The target is an SMI1/KNR4 family protein from Streptomyces, or possibly one domain of it, and the binder is a 67-residue minibinder.

Target sequence: MLPAVARLARLVPPPAPPRPHDWSGVEARLGSALPADYRQLVDLYGGGFFAFPDDCRDQEIRLLAPGQEEPHNDLVAQSAERAEILADLWEQGEPRPAELRAAGSAVLPFAYVEGNGHFLYWLLRPGTAPHDWTVILNEGRGPEWEHYGVPAADFLLGVLTGTTDSSYFDPPTRTPRFLPDSAPRH

Starting binder: RRRRRQRLPPHRADLGGHRLYVFPDVDEDGEVSVFVARRNPEIRVSVTVEVTKVGGRYTASVTVELV

Co-folded model of the target and the binder:
Amino acid sequence: MLPAVARLARLVPPPAPPRPHDWSGVEARLGSALPADYRQLVDLYGGGFFAFPDDCRDQEIRLLAPGQEEPHNDLVAQSAERAEILADLWEQGEPRPAELRAAGSAVLPFAYVEGNGHFLYWLLRPGTAPHDWTVILNEGRGPEWEHYGVPAADFLLGVLTGTTDSSYFDPPTRTPRFLPDSAPRH
Amino acid sequence: RRRRRQRLPPHRADLGGHRLYVFPDVDEDGEVSVFVARRNPEIRVSVTVEVTKVGGRYTASVTVELV
């Protein structure tokens, strides 16, 4: 188990025993390999969201997962939809961020902020392996992209512990939780 | 500040063979604005947005019609 994933699991206990997924099948449908930290997170938590509120508001990050009935939460379906949206926005005249100007650069979504359209992506730089992919955020449209420069599990750990500097997330003031889609919501 | 603006999930509409995406935003004062991404600038649409606040968060119902 990767260190960041192990620390996350101690901070936010998984709701059930780990469930392995057919990752080779998922990667084939996606057309891309996936980082080991993300695969471990999904095996531990499944589909659902991390909740880490501060005194003023809820803060919730929905983890995309394979095999979800709801397409908006499905890794493969959302990957296709986000690629279509970004292509349309850029063709319409929205500028690409500097991080995506090199030929062969791309993004692949792994999460979004529940209740709004802010997306968390891996930044796929040309010639990099999945374990080298880093996190970048966009508000769903617009020219502002915030690059965090760390892998997904390290990013999640950072925002849930309040140690990541972000324009979009405040340090939580209550214990973070994970709410799986298979359990009642409050 | 922009960190407190709520940018809502996009709404896809398919009208007369034309795809478009509607992006509703709600600012700190509760004022609603929309952005529309469309590939054909010749189409004219009417966008109706109904915004509801639940648990400190806004949600939107979006209707799009050709004009």

The target's site spans a helical face, where acidic E81, E84 and D88 surround nonpolar I85 and L89, and neighboring strands and loops bearing F119, E139 and R141. All structures and binding outcomes here are computed, and none was measured.

## Round 1: Q6D and P9F

Are Q6D and P9F likely to strengthen binding? No, they are probably neutral. Binder loop residue F9 packs against target H72, Y112 and F119, where proline touched N116. However, D6 loses glutamine's hydrogen bond to the target's G115 backbone, and two salt bridges disappear elsewhere. Gains and losses may cancel, and neither swap is kept.

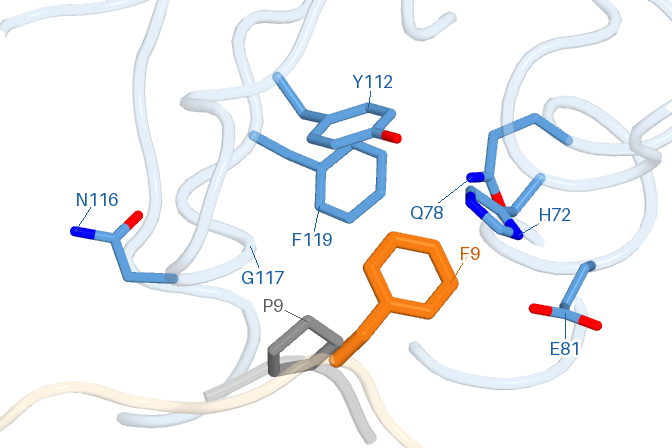
P9F near target H72, Y112 and F119, with the old side chain gray, the new one orange and target residues blue. Only one of the repeated predictions is pictured each time, with dashes for its possible hydrogen bonds; the text follows the consensus of the predictions, so the two can differ.

## Round 2: R4N and R12V

Would a variant with R4N and R12V lose its grip on the target? No, its predicted grip stays about the same. N4 removes a positive charge near target R57, while V12, on the binder's second strand, trades a salt bridge with target E84 for packing on E81. That bridge seems dispensable. The starting design stays.

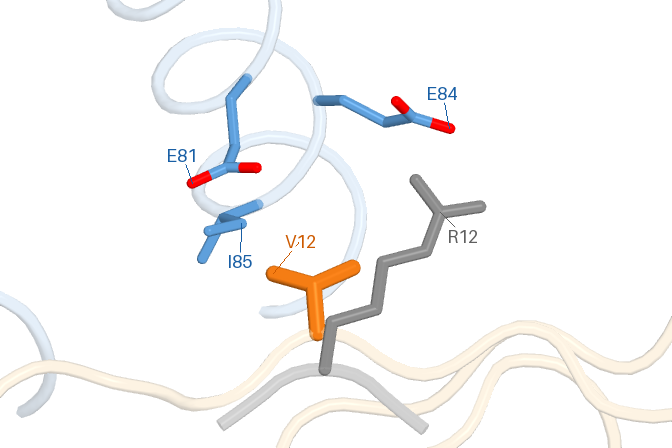
R12V beside target E81, E84 and I85.

## Round 3: A37L and N40D

Do A37L and N40D make a stronger binder, a weaker one, or no change? A far stronger one, by prediction. On the binder's fourth strand, alanine reached only target L89, whereas leucine packs on I85, D88 and L89. Loop position 40 makes no steady contact either way. Fuller burial of the helix's nonpolar patch is a plausible cause, though the swaps are not tested separately. Both carry forward.

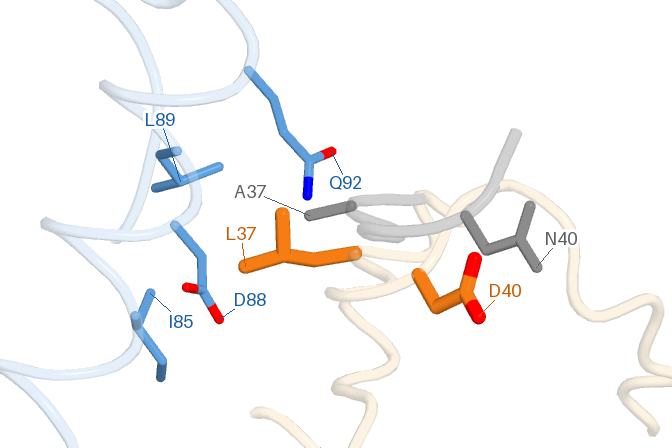
A37L and N40D with target I85, D88, L89 and Q92.

## Round 4: R7K, R12M and D25L

What happens to binding with R7K, R12M and D25L? It probably deteriorates. Binder K7 keeps arginine's backbone hydrogen bonds and forms a salt bridge with target E139, but stops packing on R141. L25 cannot replace aspartate's salt bridge to that same arginine, and position 12 only grazes target E81 before and after. A looser hold on R141 may explain the decline. The swaps are dropped.

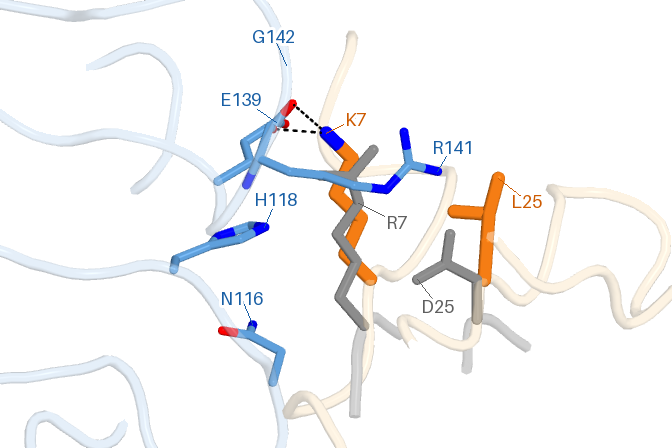
R7K and D25L near target E139 and R141.

## Round 5: R4Y and F23I

Is the interaction likely to be reinforced by R4Y and F23I? No, it is likely undermined. Binder position 4 has no steady contact with either residue. On the third strand, F23 packed on target I85 and R141, but the smaller, branched isoleucine reaches only R141, perhaps filling the space less well. The round 3 design stays.

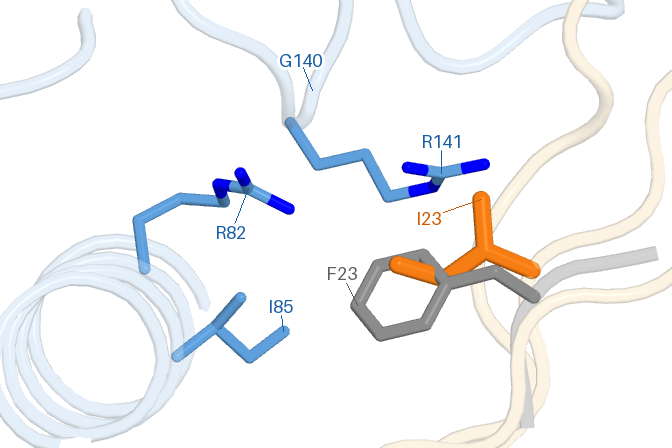
F23I with target I85 and R141.

## Round 6: R4Y and P10Y

Does a variant with R4Y and P10Y bind less well than the best design so far? No, it is predicted to bind better. Binder loop residue P10 only brushed target R82 and I85. Tyrosine packs on H72, E81, I85 and F119 and hydrogen-bonds to Q78 and E81, suiting a partly polar surface. Since Y4 still makes no steady contact and also appeared in round 5, Y10 is the likelier contributor. Both carry forward.

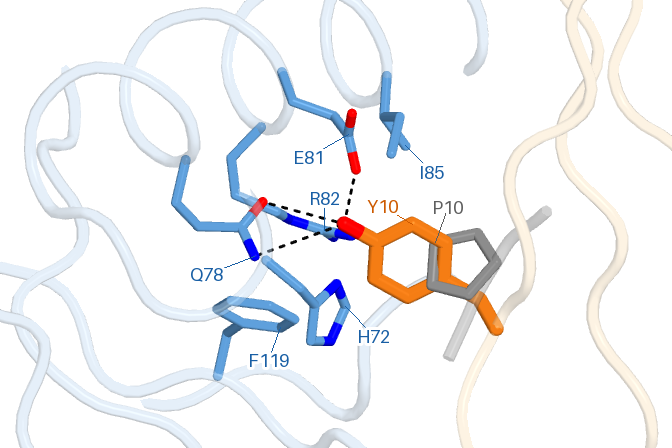
P10Y among target H72, Q78, E81, I85 and F119.

## Round 7: Y4H, R57E and A60R

Are Y4H, R57E and A60R likely to strengthen binding? Yes, likely. Binder position 57, on the sixth strand, exchanges a salt bridge with target D58 for a hydrogen bond to the backbone of the target's own R57. Binder positions 4 and 60 make no steady contact before or after, so the contacts do little to explain the gain. All three carry forward.

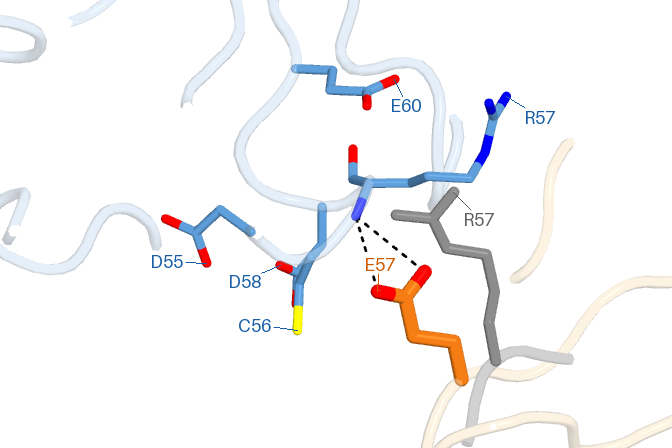
Binder R57E beside target R57 and D58.

## Round 8: F35M and R38E

Would F35M and R38E loosen the binder's grip? No, the modelled grip is about level. Binder M35 packs on target L89 and R141 as phenylalanine did, suggesting that a flexible nonpolar chain can replace the ring. E38 loses a backbone hydrogen bond to target Q92, while two new ones form with R141 elsewhere. Neither swap is kept.

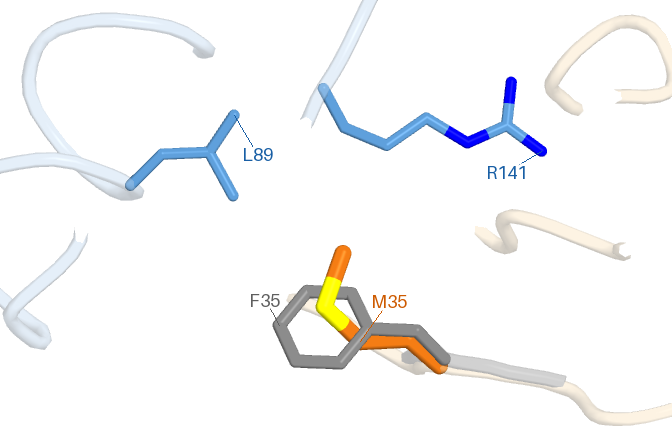
F35M with target L89 and R141.

## Round 9: Y10P, H18T and Y21F

Where do Y10P, H18T and Y21F belong: stronger, weaker or unchanged? Among the weaker binders, as computed. Proline gives up binder Y10's hydrogen bonds and most of its packing. F21 still lies against the target helix but lacks the hydroxyl that bonded to E84, and position 18 stays out of steady contact. Losing both tyrosines plausibly accounts for the drop. The round 7 design stays.

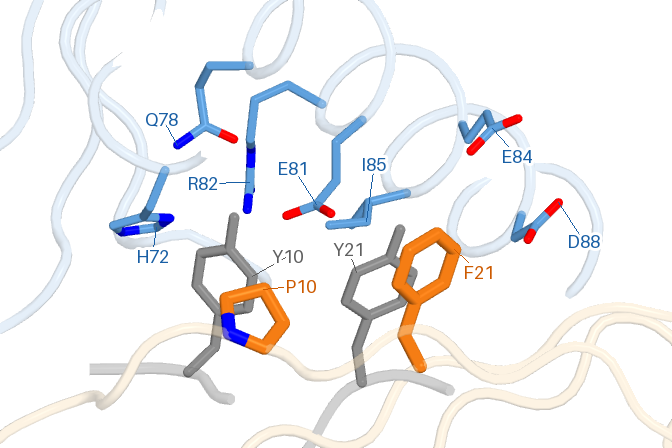
Y10P and Y21F near target Q78, E81, E84 and I85.

## Round 10: F35E and R39N

How does binding respond to F35E and R39N? It probably deteriorates sharply. Binder E35 gains a salt bridge with target R141 but stops packing on L89, a poor neighbor for a charge. Loop residue N39 loses arginine's bridges to target E84 and D88. Either loss could outweigh the new pairing, and both swaps are discarded.

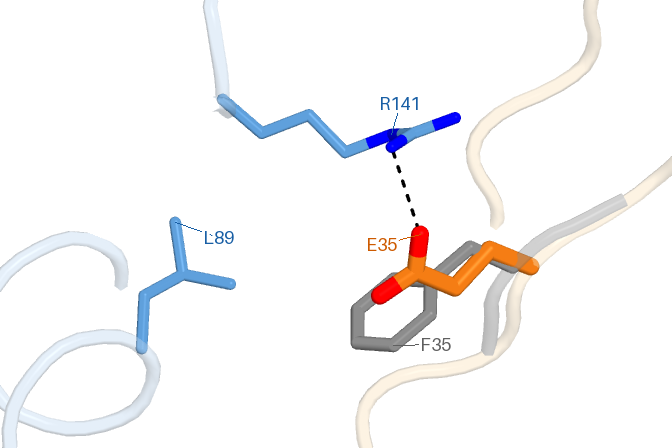
F35E with target L89 and R141.

## Round 11: L8F, Y10P and Y21F

Are L8F, Y10P and Y21F likely to reinforce the interaction? No, they likely undermine it badly. Binder F8, like leucine, only skims the target loop around N116. P10 again loses tyrosine's network, and F21 its hydrogen bond to target E84. The extra ring seems to offer nothing in return, though the contacts don't explain why the fall exceeds round 9's. Nothing is kept.

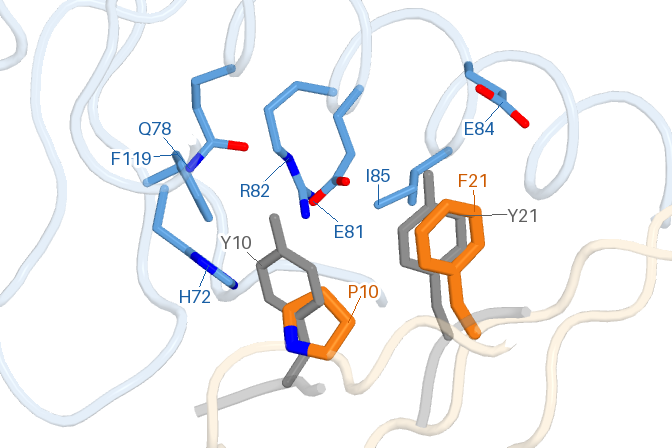
Y10P and Y21F near target H72, E81, E84 and I85.

## Round 12: R2N and R39H

Does a variant with R2N and R39H bind less well than the best design so far? No, it is expected to bind about as well. Binder N2 loses a salt bridge with target D170. H39 replaces arginine's bridges with packing on target E84 and D88 and a hydrogen bond to D88. Staying in touch with these acids may matter more than carrying a full charge. The round 7 design stays.

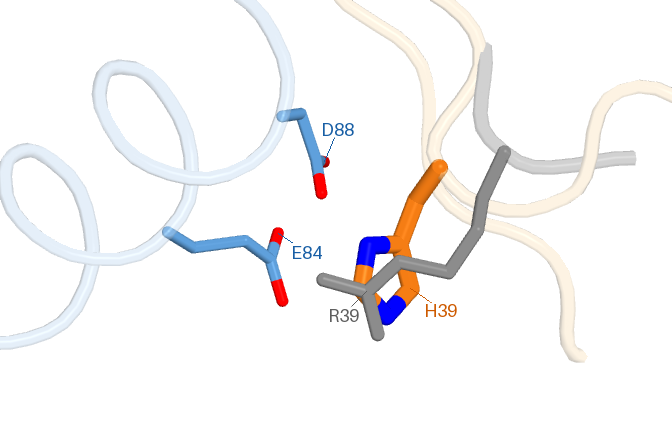
R39H beside target E84 and D88.

## Round 13: L8F and Y10P

Are L8F and Y10P likely to strengthen binding? No, they probably weaken it greatly. Binder F8 remains at the fringe of the target loop, and P10 packs only on target I85. Y21 is intact here, so the large drop does not require its loss. Y10P is common to three setbacks, which points to Y10, although L8F may add harm. Both are dropped.

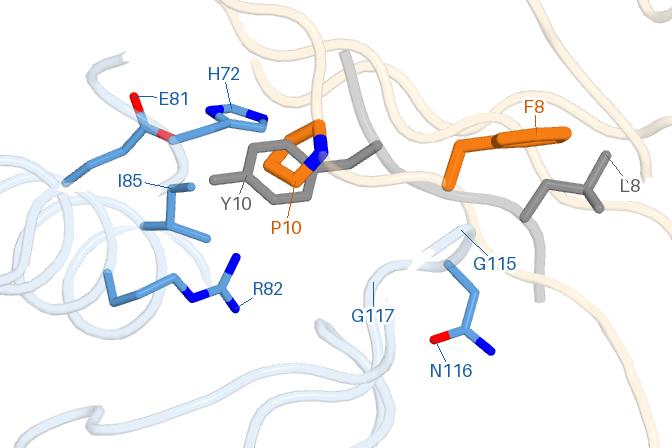
Y10P and L8F near target I85, G115 and N116.

## Round 14: F23P and E57S

Would F23P and E57S cost the binder its grip? Yes, the predicted grip is far looser, and no reliable bound arrangement emerges. Binder F23 had packed on target R141, and binder E57 had bonded to the backbone of target R57. Proline lacks a backbone NH and may disrupt the third strand, but there are no dependable new contacts to check. Neither swap is kept.

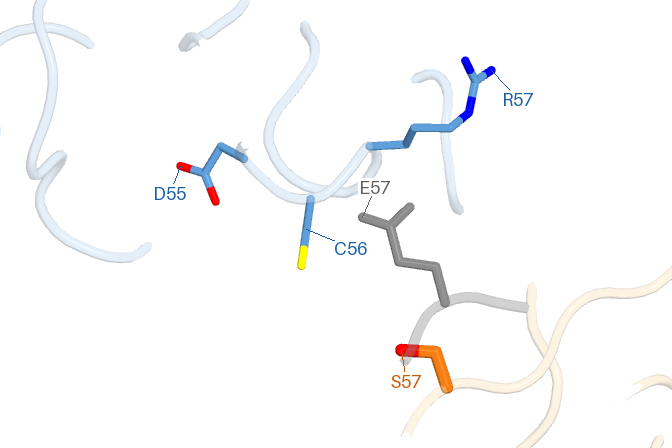
E57S laid onto the earlier design's pose, near target D55, C56 and R57.

## Round 15: F23Y and R38L

Do F23Y and R38L give a stronger, weaker or unchanged binder? A far weaker one, by prediction. Binder Y23 still packs on target R141 and adds a hydrogen bond to the G140 backbone, while L38 loses the backbone bond to target Q92. Round 8 lost that bond without net cost, so the hydroxyl may fit poorly, or the leucine may be unwelcome. The contacts don't settle it. Both are discarded.

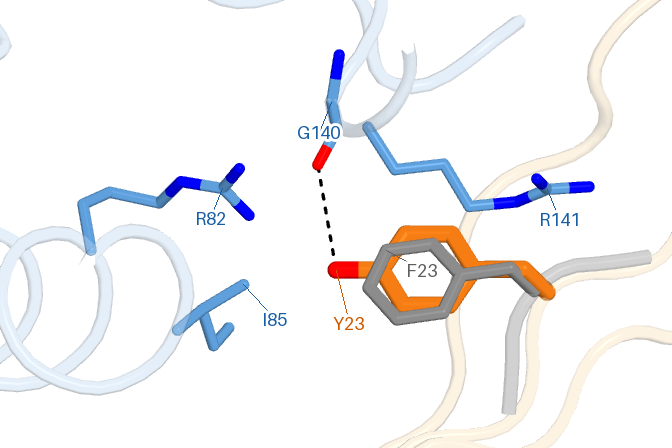
F23Y beside target G140 and R141.

## The best design overall

The round 7 design is the best, predicted to bind far better than the start through a confidently modelled interface. It carries R4H, P10Y, A37L, N40D, R57E and A60R.

Final binder: RRRHRQRLPYHRADLGGHRLYVFPDVDEDGEVSVFVLRRDPEIRVSVTVEVTKVGGEYTRSVTVELV

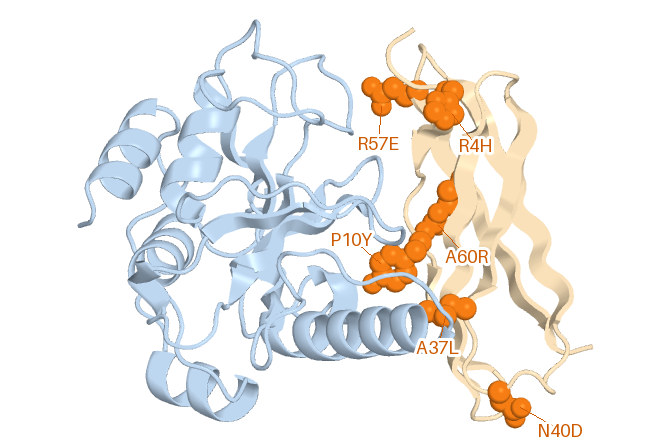
The final complex, with the target pale blue, the binder pale orange and side chains that differ from the start as orange spheres.

## What this target wants

Because the swaps came in groups, individual preferences are inferences. On the target's helical face, the predictions favor tyrosine at binder position 10 for both packing and hydrogen bonds, leucine at 37 over I85 and L89, and a nonpolar phenylalanine or methionine at 35. Binder Y21, R19 and arginine or histidine at 39 complement the surrounding acids.

Around target R141, the predictions favor keeping binder R7, F23 and D25, since every variant that changes any of them fares worse. The salt bridges from binder positions 2 and 12 appear more expendable.

The predictions argue against proline at binder positions 10 and 23, a charge at 35, and giving up position 39's hold on the helix. A new salt bridge or hydrogen bond alone does not ensure better predicted binding.